User: What chemical problem does this site pose? The target is ribonuclease P protein component 1 from an archaeon, possibly a single domain of it, and the binder is a nanobody.
Target sequence: MTWVNIIGKEARIIESSNPNMVGIQGRIIDETKKTLIIMGRKKLVIPKDTVNLMIDGRIFYGRELLGRPVERISRGDRR
Starting nanobody: DVQLVESGGGLVQPGGSLRLSCAASESIANIKILAWYRQGPGEQRELVAVIFDSGGKAYADSVKGRFTISRDNAKNMVYLLMSNLRPEDTAVYYCNRPGRGPWGQGTQVTVSS

A model of the two together, with the target as the first chain:
Amino acid sequence: MTWVNIIGKEARIIESSNPNMVGIQGRIIDETKKTLIIMGRKKLVIPKDTVNLMIDGRIFYGRELLGRPVERISRGDRR
Amino acid sequence: DVQLVESGGGLVQPGGSLRLSCAASESIANIKILAWYRQGPGEQRELVAVIFDSGGKAYADSVKGRFTISRDNAKNMVYLLMSNLRPEDTAVYYCNRPGRGPWGQGTQVTVSS
Repeated sequence: MTWVNIIGKEARIIESSNPNMVGIQGRIIDETKKTLIIMGRKKLVIPKDTVNLMIDGRIFYGRELLGRPVERISRGDRR
Repeated sequence: DVQLVESGGGLVQPGGSLRLSCAASESIANIKILAWYRQGPGEQRELVAVIFDSGGKAYADSVKGRFTISRDNAKNMVYLLMSNLRPEDTAVYYCNRPGRGPWGQGTQVTVSS
């Protein structure tokens, strides 16, 4: 499991450096090198290195999602 | 101030099962997220399982399919049912609300061949 496609998947925030983000749920609609774009009630731009997430019943550390998808494929899966 | 006290750890053989308990000092009904963490020898504490007030659950890849988190709001309890235990599951297990302190003493789980 060295690659995970996260675009289009539902996510829910488990931990965040911003307490107001904890528990927020939405669909990941896009990403940049350093952010996730999540559509919940409204569009949210969330720095990857500030959160840990649930996606499809799996725990992801947001810092391990840094970089664009192509860069993550080259780097391999990180935990 | 919710205090969470872990119990149920012990020595178990590989392939065995164990249920950890986490007793809360106050009602957990309004707590959105409760989680189990673990810290193995010389390792950083890691998130193992999480349960939301809605009943949603997530697991670390290393335990998925073998561990089950649950909560009983009426008893103010959180549980971690561990099955098919392996030596690498040896750790001190902690129950907490993500992003909150303080940490409890934890409960030691030792899986020895």

Model: It mixes greasy and charged surface. The target's Ile14, Ile59 and Met54 offer nonpolar contact, while Arg12, Arg58 and Glu15 bring charges that want partners. Exposed strand edges also offer backbone hydrogen bonds. In the starting model, the binder's Ile33, Leu47, Val50 and Pro98 all meet Ile14, Tyr37 hydrogen-bonds to Glu15, and Asp61 forms a salt bridge with Arg58. Numbering runs straight along each chain, not by an antibody scheme. The structures and binding outcomes here are all computed estimates; none has been measured.

User: Start with CDR2. Ala58 sits against the target's Met54 and Gly57. Should A58F go into the affinity-maturation round?

Model: No; it is predicted to undermine binding severely, so the starting design remains the running best. The model finds no trustworthy placement for Phe58, so its contacts can't be read. Probably the large ring doesn't fit where a small methyl group did.

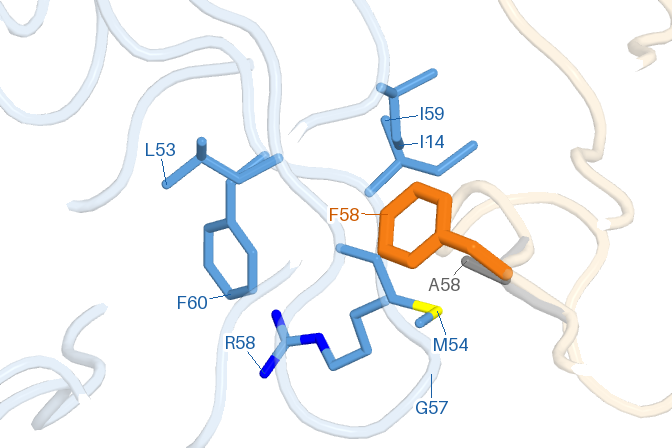
Close-up of A58F laid onto the earlier design's pose, near Met54, Gly57 and Ile59 of the target (old side chain gray, new one orange, target residues blue). Throughout, dashed lines are the polar contacts of just the one model drawn; the description keeps to bonds found in a majority of the models.

User: Now three CDR2 mutations together: F52Q, D53Q and A58T. Phe52 covers Arg12 and Met54, Asp53 only grazes Arg12, and Ala58 is as before. Is this variant a stronger binder than the running best?

Model: No, it is predicted to be much weaker, and the running best stands. No dependable pose emerges. Swapping a greasy ring for polar Gln52 beside Met54 is a plausible cost, but the three effects can't be separated.

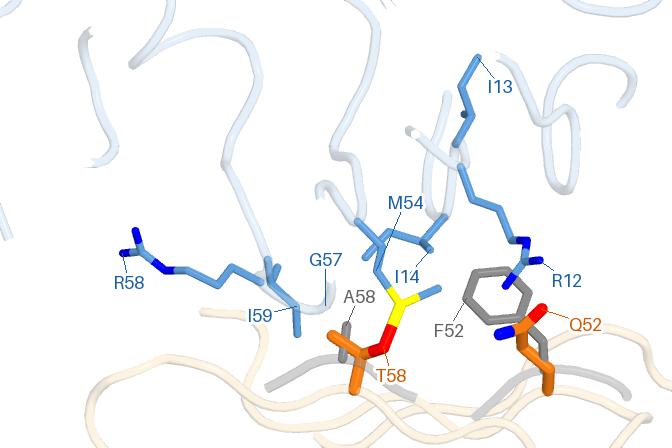
Close-up of F52Q and A58T, with Arg12, Met54 and Gly57 of the target.

User: In CDR1, take K32D with I33W. Lys32 has marginal contact with Arg12 and Val22; Ile33 rests on Ile14. True or false: compared with the running best, this pair changes binding to the target very little.

Model: False; predicted binding deteriorates, and the pair is dropped. The interface isn't modelled reliably. Trp33 may be too bulky beside Ile14, though nothing here separates it from Asp32.

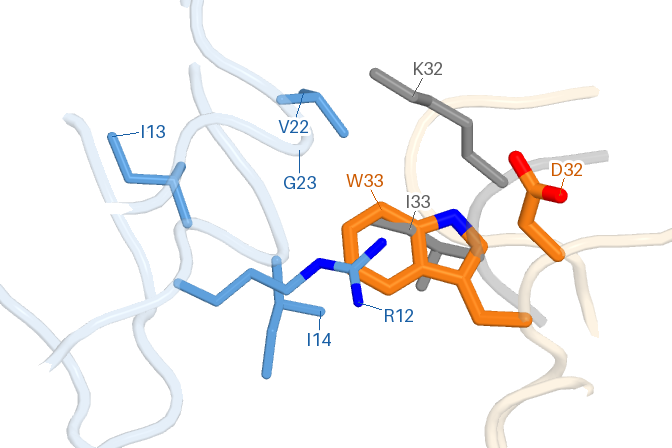
Close-up of K32D and I33W, with Arg12, Ile14 and Val22 of the target.

User: Back to Ala58, still against Met54 and Gly57, with a much smaller change. Predict the direction in which A58S shifts affinity for the target.

Model: Sharply downward, by the prediction; alanine stays. Again no clear pose forms. Serine is barely larger, so the likelier problem is its polar hydroxyl in a spot that suits a plain methyl.

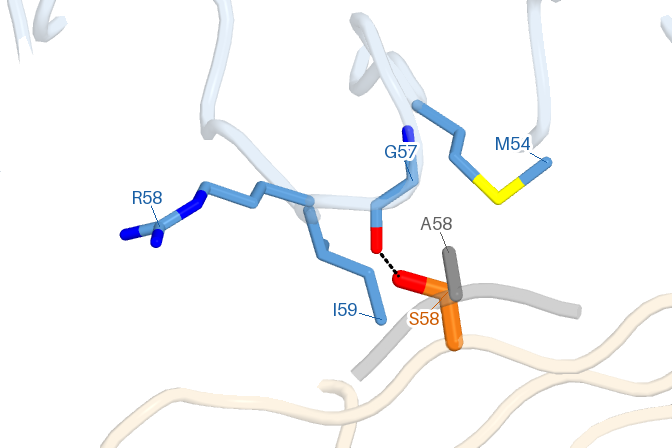
Close-up of A58S, with Met54, Gly57 and Arg58 of the target.

User: Next door, Lys57 brushes Met54 and Gly57. Gain, loss or no change from K57R?

Model: No change is predicted, so Lys57 is kept. Arg57 makes the same glancing contacts. Both side chains are long and positively charged, which probably explains the match.

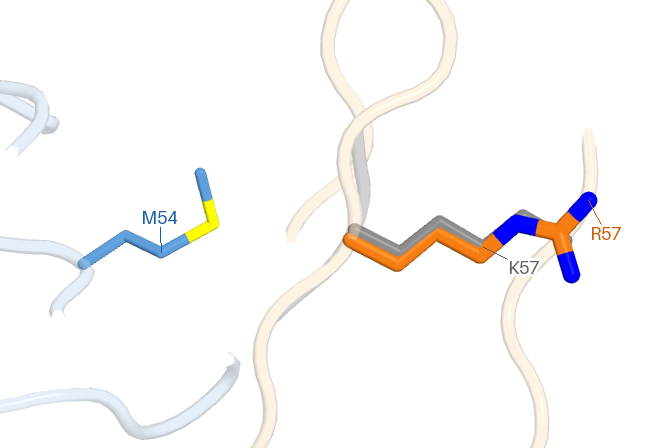
Close-up of K57R, with Met54 of the target.

User: In CDR3, Gly99 lies near Glu15 but has no side chain to offer it. Should G99N go into the affinity-maturation round?

Model: Yes; it is predicted to improve binding and becomes the running best. The Asn99 side chain hydrogen-bonds to the backbone of the target's Ser16. A polar group where there was none is the likely source of the gain.

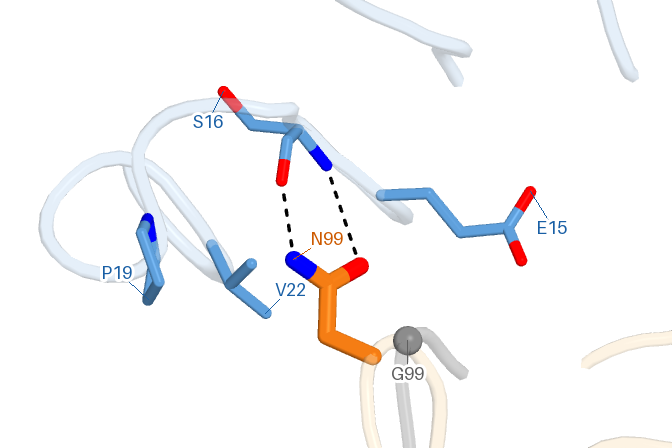
Close-up of G99N, with Glu15, Ser16 and Val22 of the target.

User: With Asn99 kept, consider Ser54 in CDR2, which makes only slight contact with Arg12. Is the S54P variant a stronger binder than the running best?

Model: No, the prediction is weaker, so Ser54 stays. The binder sits differently on the target, and the backbone of Pro54 now hydrogen-bonds to Tyr61. That new bond doesn't explain a loss; the changed pose may matter more.

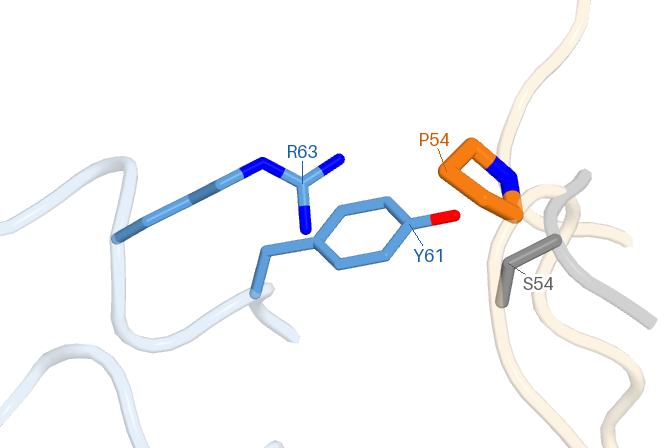
Close-up of S54P, the old binder laid onto the new pose, with Tyr61 and Arg63 of the target.

User: Now V50W, S54Y and A58W together. Val50 rests on Ile14, Ser54 skims Arg12, and Ala58 fits against Met54 and Gly57. True or false: compared with the running best, this trio changes binding very little.

Model: False; binding is predicted to deteriorate badly, and the running best is unchanged. The model can't place the trio with any certainty. Three large aromatic rings replacing small side chains probably crowd the surface, but no single one can be blamed.

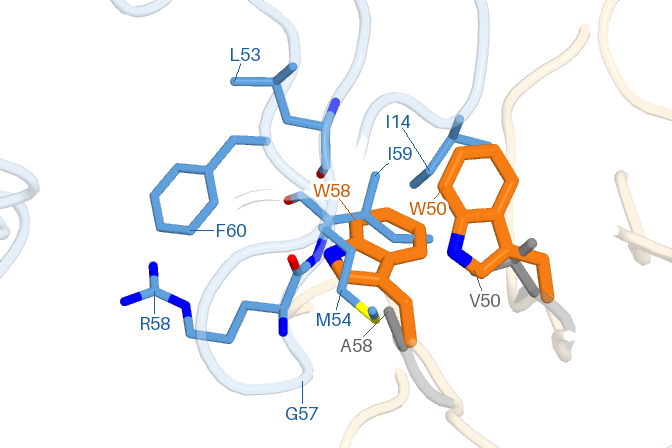
Close-up of V50W and A58W laid onto the earlier design's pose, with Ile14, Met54 and Ile59 of the target.

User: Another trio: S54Y, Y59L and P98M. Ser54 touches Arg12 lightly, Tyr59 pairs backbone to backbone with Gly57 and Ile59, and Pro98 leans on Ile14. Predict the direction in which it shifts affinity.

Model: Strongly downward, as modelled; none of the three is kept. With no reliable pose, the contacts don't show which mutation does the damage.

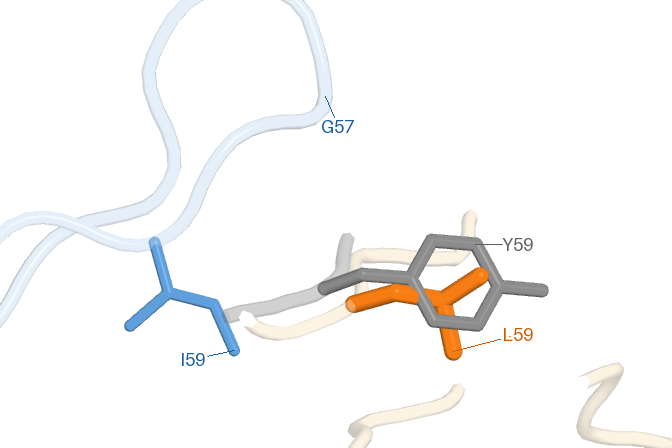
Close-up of Y59L, with Gly57 and Ile59 of the target.

User: Same region, different pair: F52L and Y59F. Phe52 covers Arg12 and Met54; Tyr59 has that backbone pairing with Gly57 and Ile59. Gain, loss or no change?

Model: A gain is predicted, and both mutations join Asn99 in the running best. Leu52 still covers Arg12 and Met54, and Phe59 keeps the backbone pairing. Ile33 settles against Ile14, while Lys64 loses its contact with Arg58. These contacts don't clearly explain the gain, and the pair can't be split.

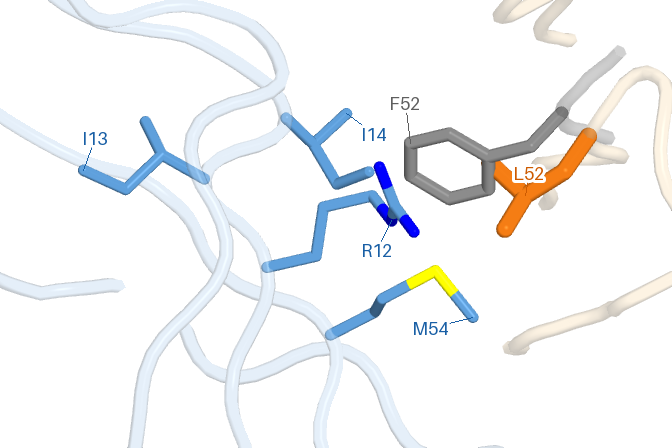
Close-up of F52L, with Arg12, Ile14 and Met54 of the target.

User: Ala58 now meets Arg58 as well as Met54 and Gly57, and Val50 still rests on Ile14. Should V50A plus A58P go into the affinity-maturation round?

Model: No; the pair is predicted to undermine binding severely, so Val50 and Ala58 remain. There is no dependable pose to inspect. Ala50 offers less nonpolar surface to Ile14, a possible cost, but Pro58 is changed at the same time.

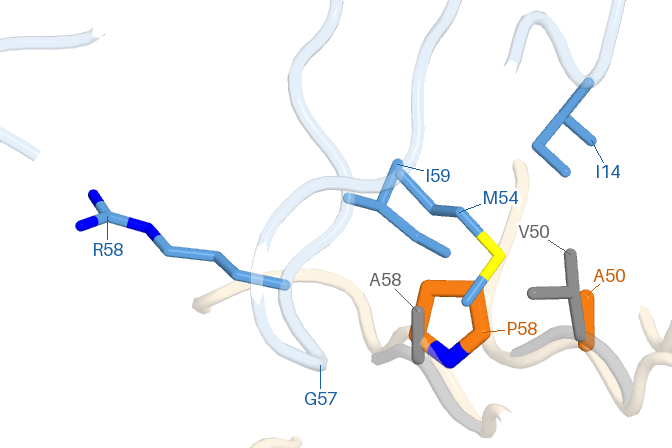
Close-up of V50A and A58P laid onto the earlier design's pose, with Ile14, Met54 and Arg58 of the target.

User: What about I33K, L52M and A58T? Ile33 lies on Ile14, Leu52 covers Arg12 and Met54, and Ala58 has the same three neighbors. Is this variant a stronger binder than the running best?

Model: No, it is predicted to be far weaker, and the running best holds. The placement is again unclear. A charged Lys33 facing greasy Ile14 is a likely liability, though the other two changes may share in the loss.

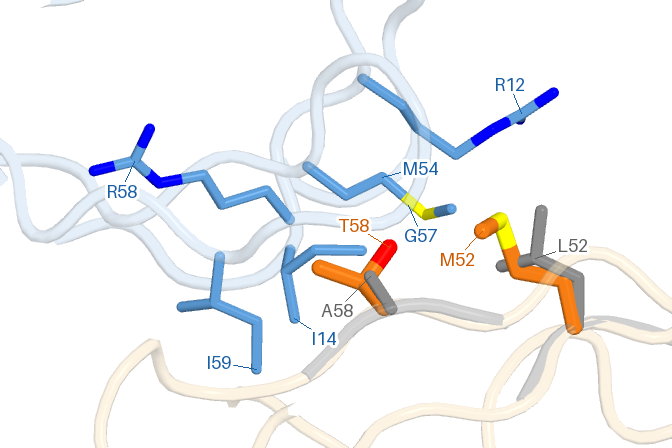
Close-up of L52M and A58T laid onto the earlier design's pose, with Arg12, Met54 and Gly57 of the target.

User: Now S54D, G56A and K57T. Ser54 has no steady partner at this stage, Gly56 just meets Met54, and Lys57 brushes Met54 and Gly57. True or false: compared with the running best, this trio changes binding very little.

Model: False; predicted binding improves, and all three are carried forward. Asp54 forms a salt bridge with Arg12, while Ala56 and Thr57 make only light contacts. Lys64 regains Arg58 and hydrogen-bonds to the backbone of Gly57, though Leu47 leaves Ile14. Opposite charges at Asp54 and Arg12 are a likely contributor, not a proven one.

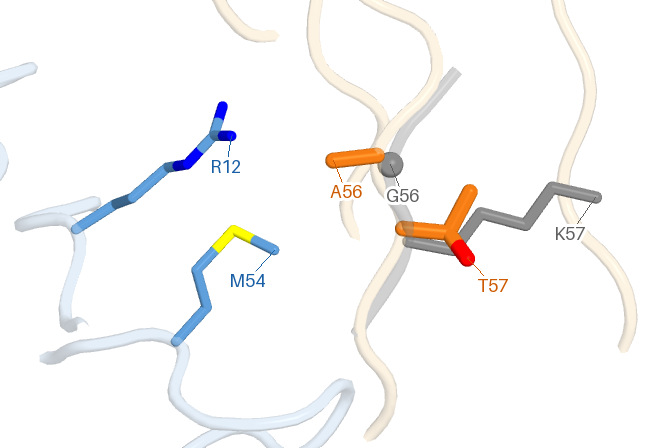
Close-up of G56A and K57T, with Arg12 and Met54 of the target.

User: Leu52 still covers Arg12 and Met54. Predict the direction in which L52W shifts affinity for the target.

Model: Upward; the model expects affinity to rise, and Trp52 enters the running best. It reaches Ile13 and Gly23 as well as Arg12 and Met54. The broad aromatic surface probably outweighs two losses: Ile33 against Ile14, and the Lys64 hydrogen bond to Gly57. Leu47 also returns to Ile14.

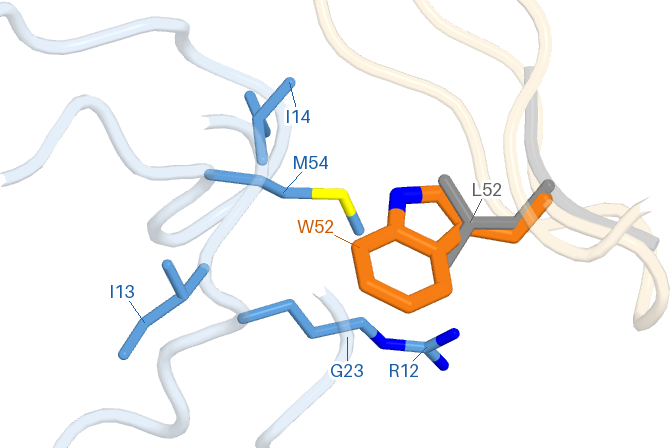
Close-up of L52W, with Arg12, Ile13, Gly23 and Met54 of the target.

User: Asp54 holds its salt bridge with Arg12. Gain, loss or no change from D54H?

Model: A large loss is predicted, so Asp54 stays. His54 keeps a hydrogen bond to Arg12 but not the salt bridge, and Val50 gains contact with Ile59 without rescuing the variant. Losing the negative charge opposite arginine is the likely reason.

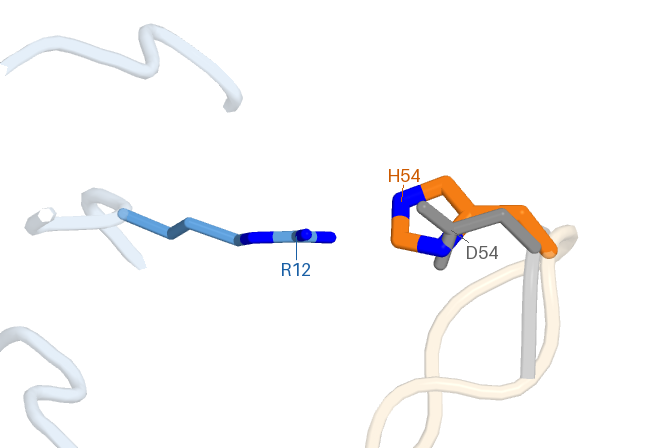
Close-up of D54H, with Arg12 of the target.

User: Asn99 hydrogen-bonds to the backbone of Ser16 and rests on Val22. Should N99L go into the affinity-maturation round?

Model: No; it is predicted to weaken binding, and Asn99 is retained. Leu99 lies against Glu15, Ser16 and Val22, but it can't replace the side-chain hydrogen bond, which probably accounts for the loss.

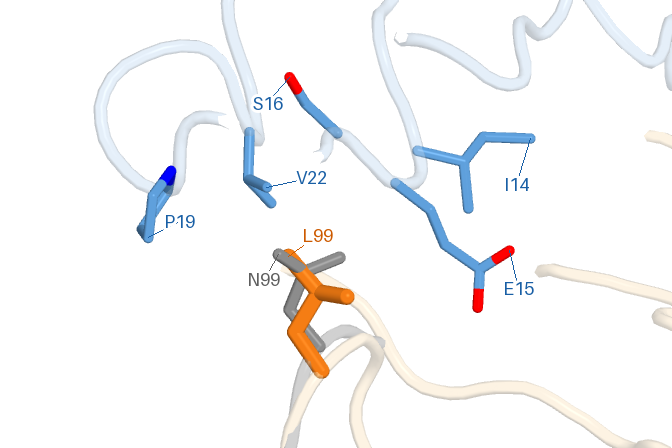
Close-up of N99L, with Glu15, Ser16 and Val22 of the target.

User: Thr57 makes only light contact with Met54 and Gly57. Is the T57V variant a stronger binder than the running best?

Model: No, the two are predicted to be equivalent, so Thr57 stays. Val57 makes the same faint contacts, which suggests that this side chain contributes little.

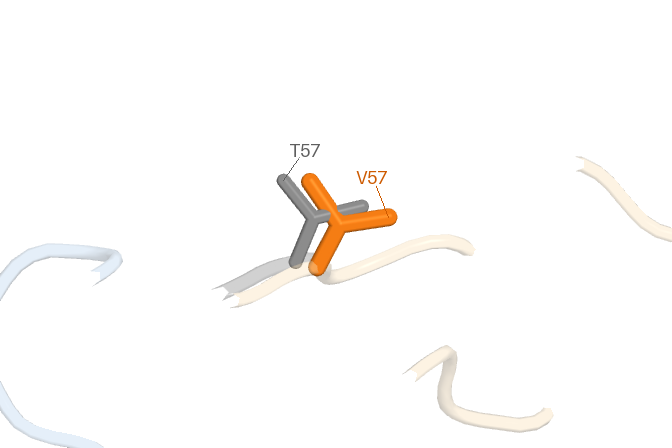
Close-up of T57V, with no target residue close enough to be drawn.

User: Which design is the overall best?

Model: The one that gained Trp52. Against the start it carries F52W, S54D, G56A, K57T, Y59F and G99N, and it is predicted to bind far better.
Best design: DVQLVESGGGLVQPGGSLRLSCAASESIANIKILAWYRQGPGEQRELVAVIWDDGATAFADSVKGRFTISRDNAKNMVYLLMSNLRPEDTAVYYCNRPNRGPWGQGTQVTVSS

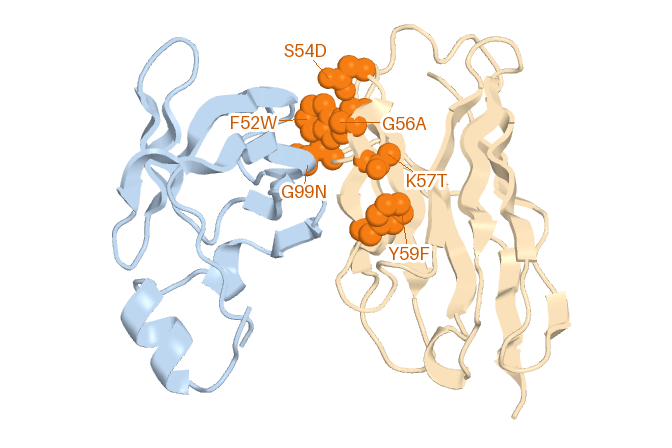
The whole complex, target pale blue and binder pale orange, with the side chains that differ from the start as orange spheres.

User: So what does this target want from a binder?

Model: The predictions favor a broad, nonpolar side chain at position 52, best as Trp, over the target's Arg12, Ile13, Gly23 and Met54. At 54 they favor a negative charge facing Arg12; His and Pro both did worse alone. At 99, Asn suits the backbone of Ser16, and neither Gly nor Leu matches it.

Position 58 should stay Ala. Phe and Ser each cost a great deal alone, and Thr, Pro and Trp appeared only in groups that fared badly. Avoid both bulk and added polarity there.

Ile33, Val50 and Pro98 give Ile14 nonpolar company. Keeping them is the cautious choice, since their replacements were tried only in losing combinations. Phe59 is compatible with the backbone pairing to Gly57 and Ile59, but its own effect is unresolved. Position 57 looks tolerant: Lys and Arg scored alike, as did Thr and Val.

The framework matters too in the model: Tyr37 hydrogen-bonds to Glu15, Leu47 covers Ile14 and Ile59, and Asp61 pairs with Arg58. None of these was varied, so their importance is inferred from contacts alone.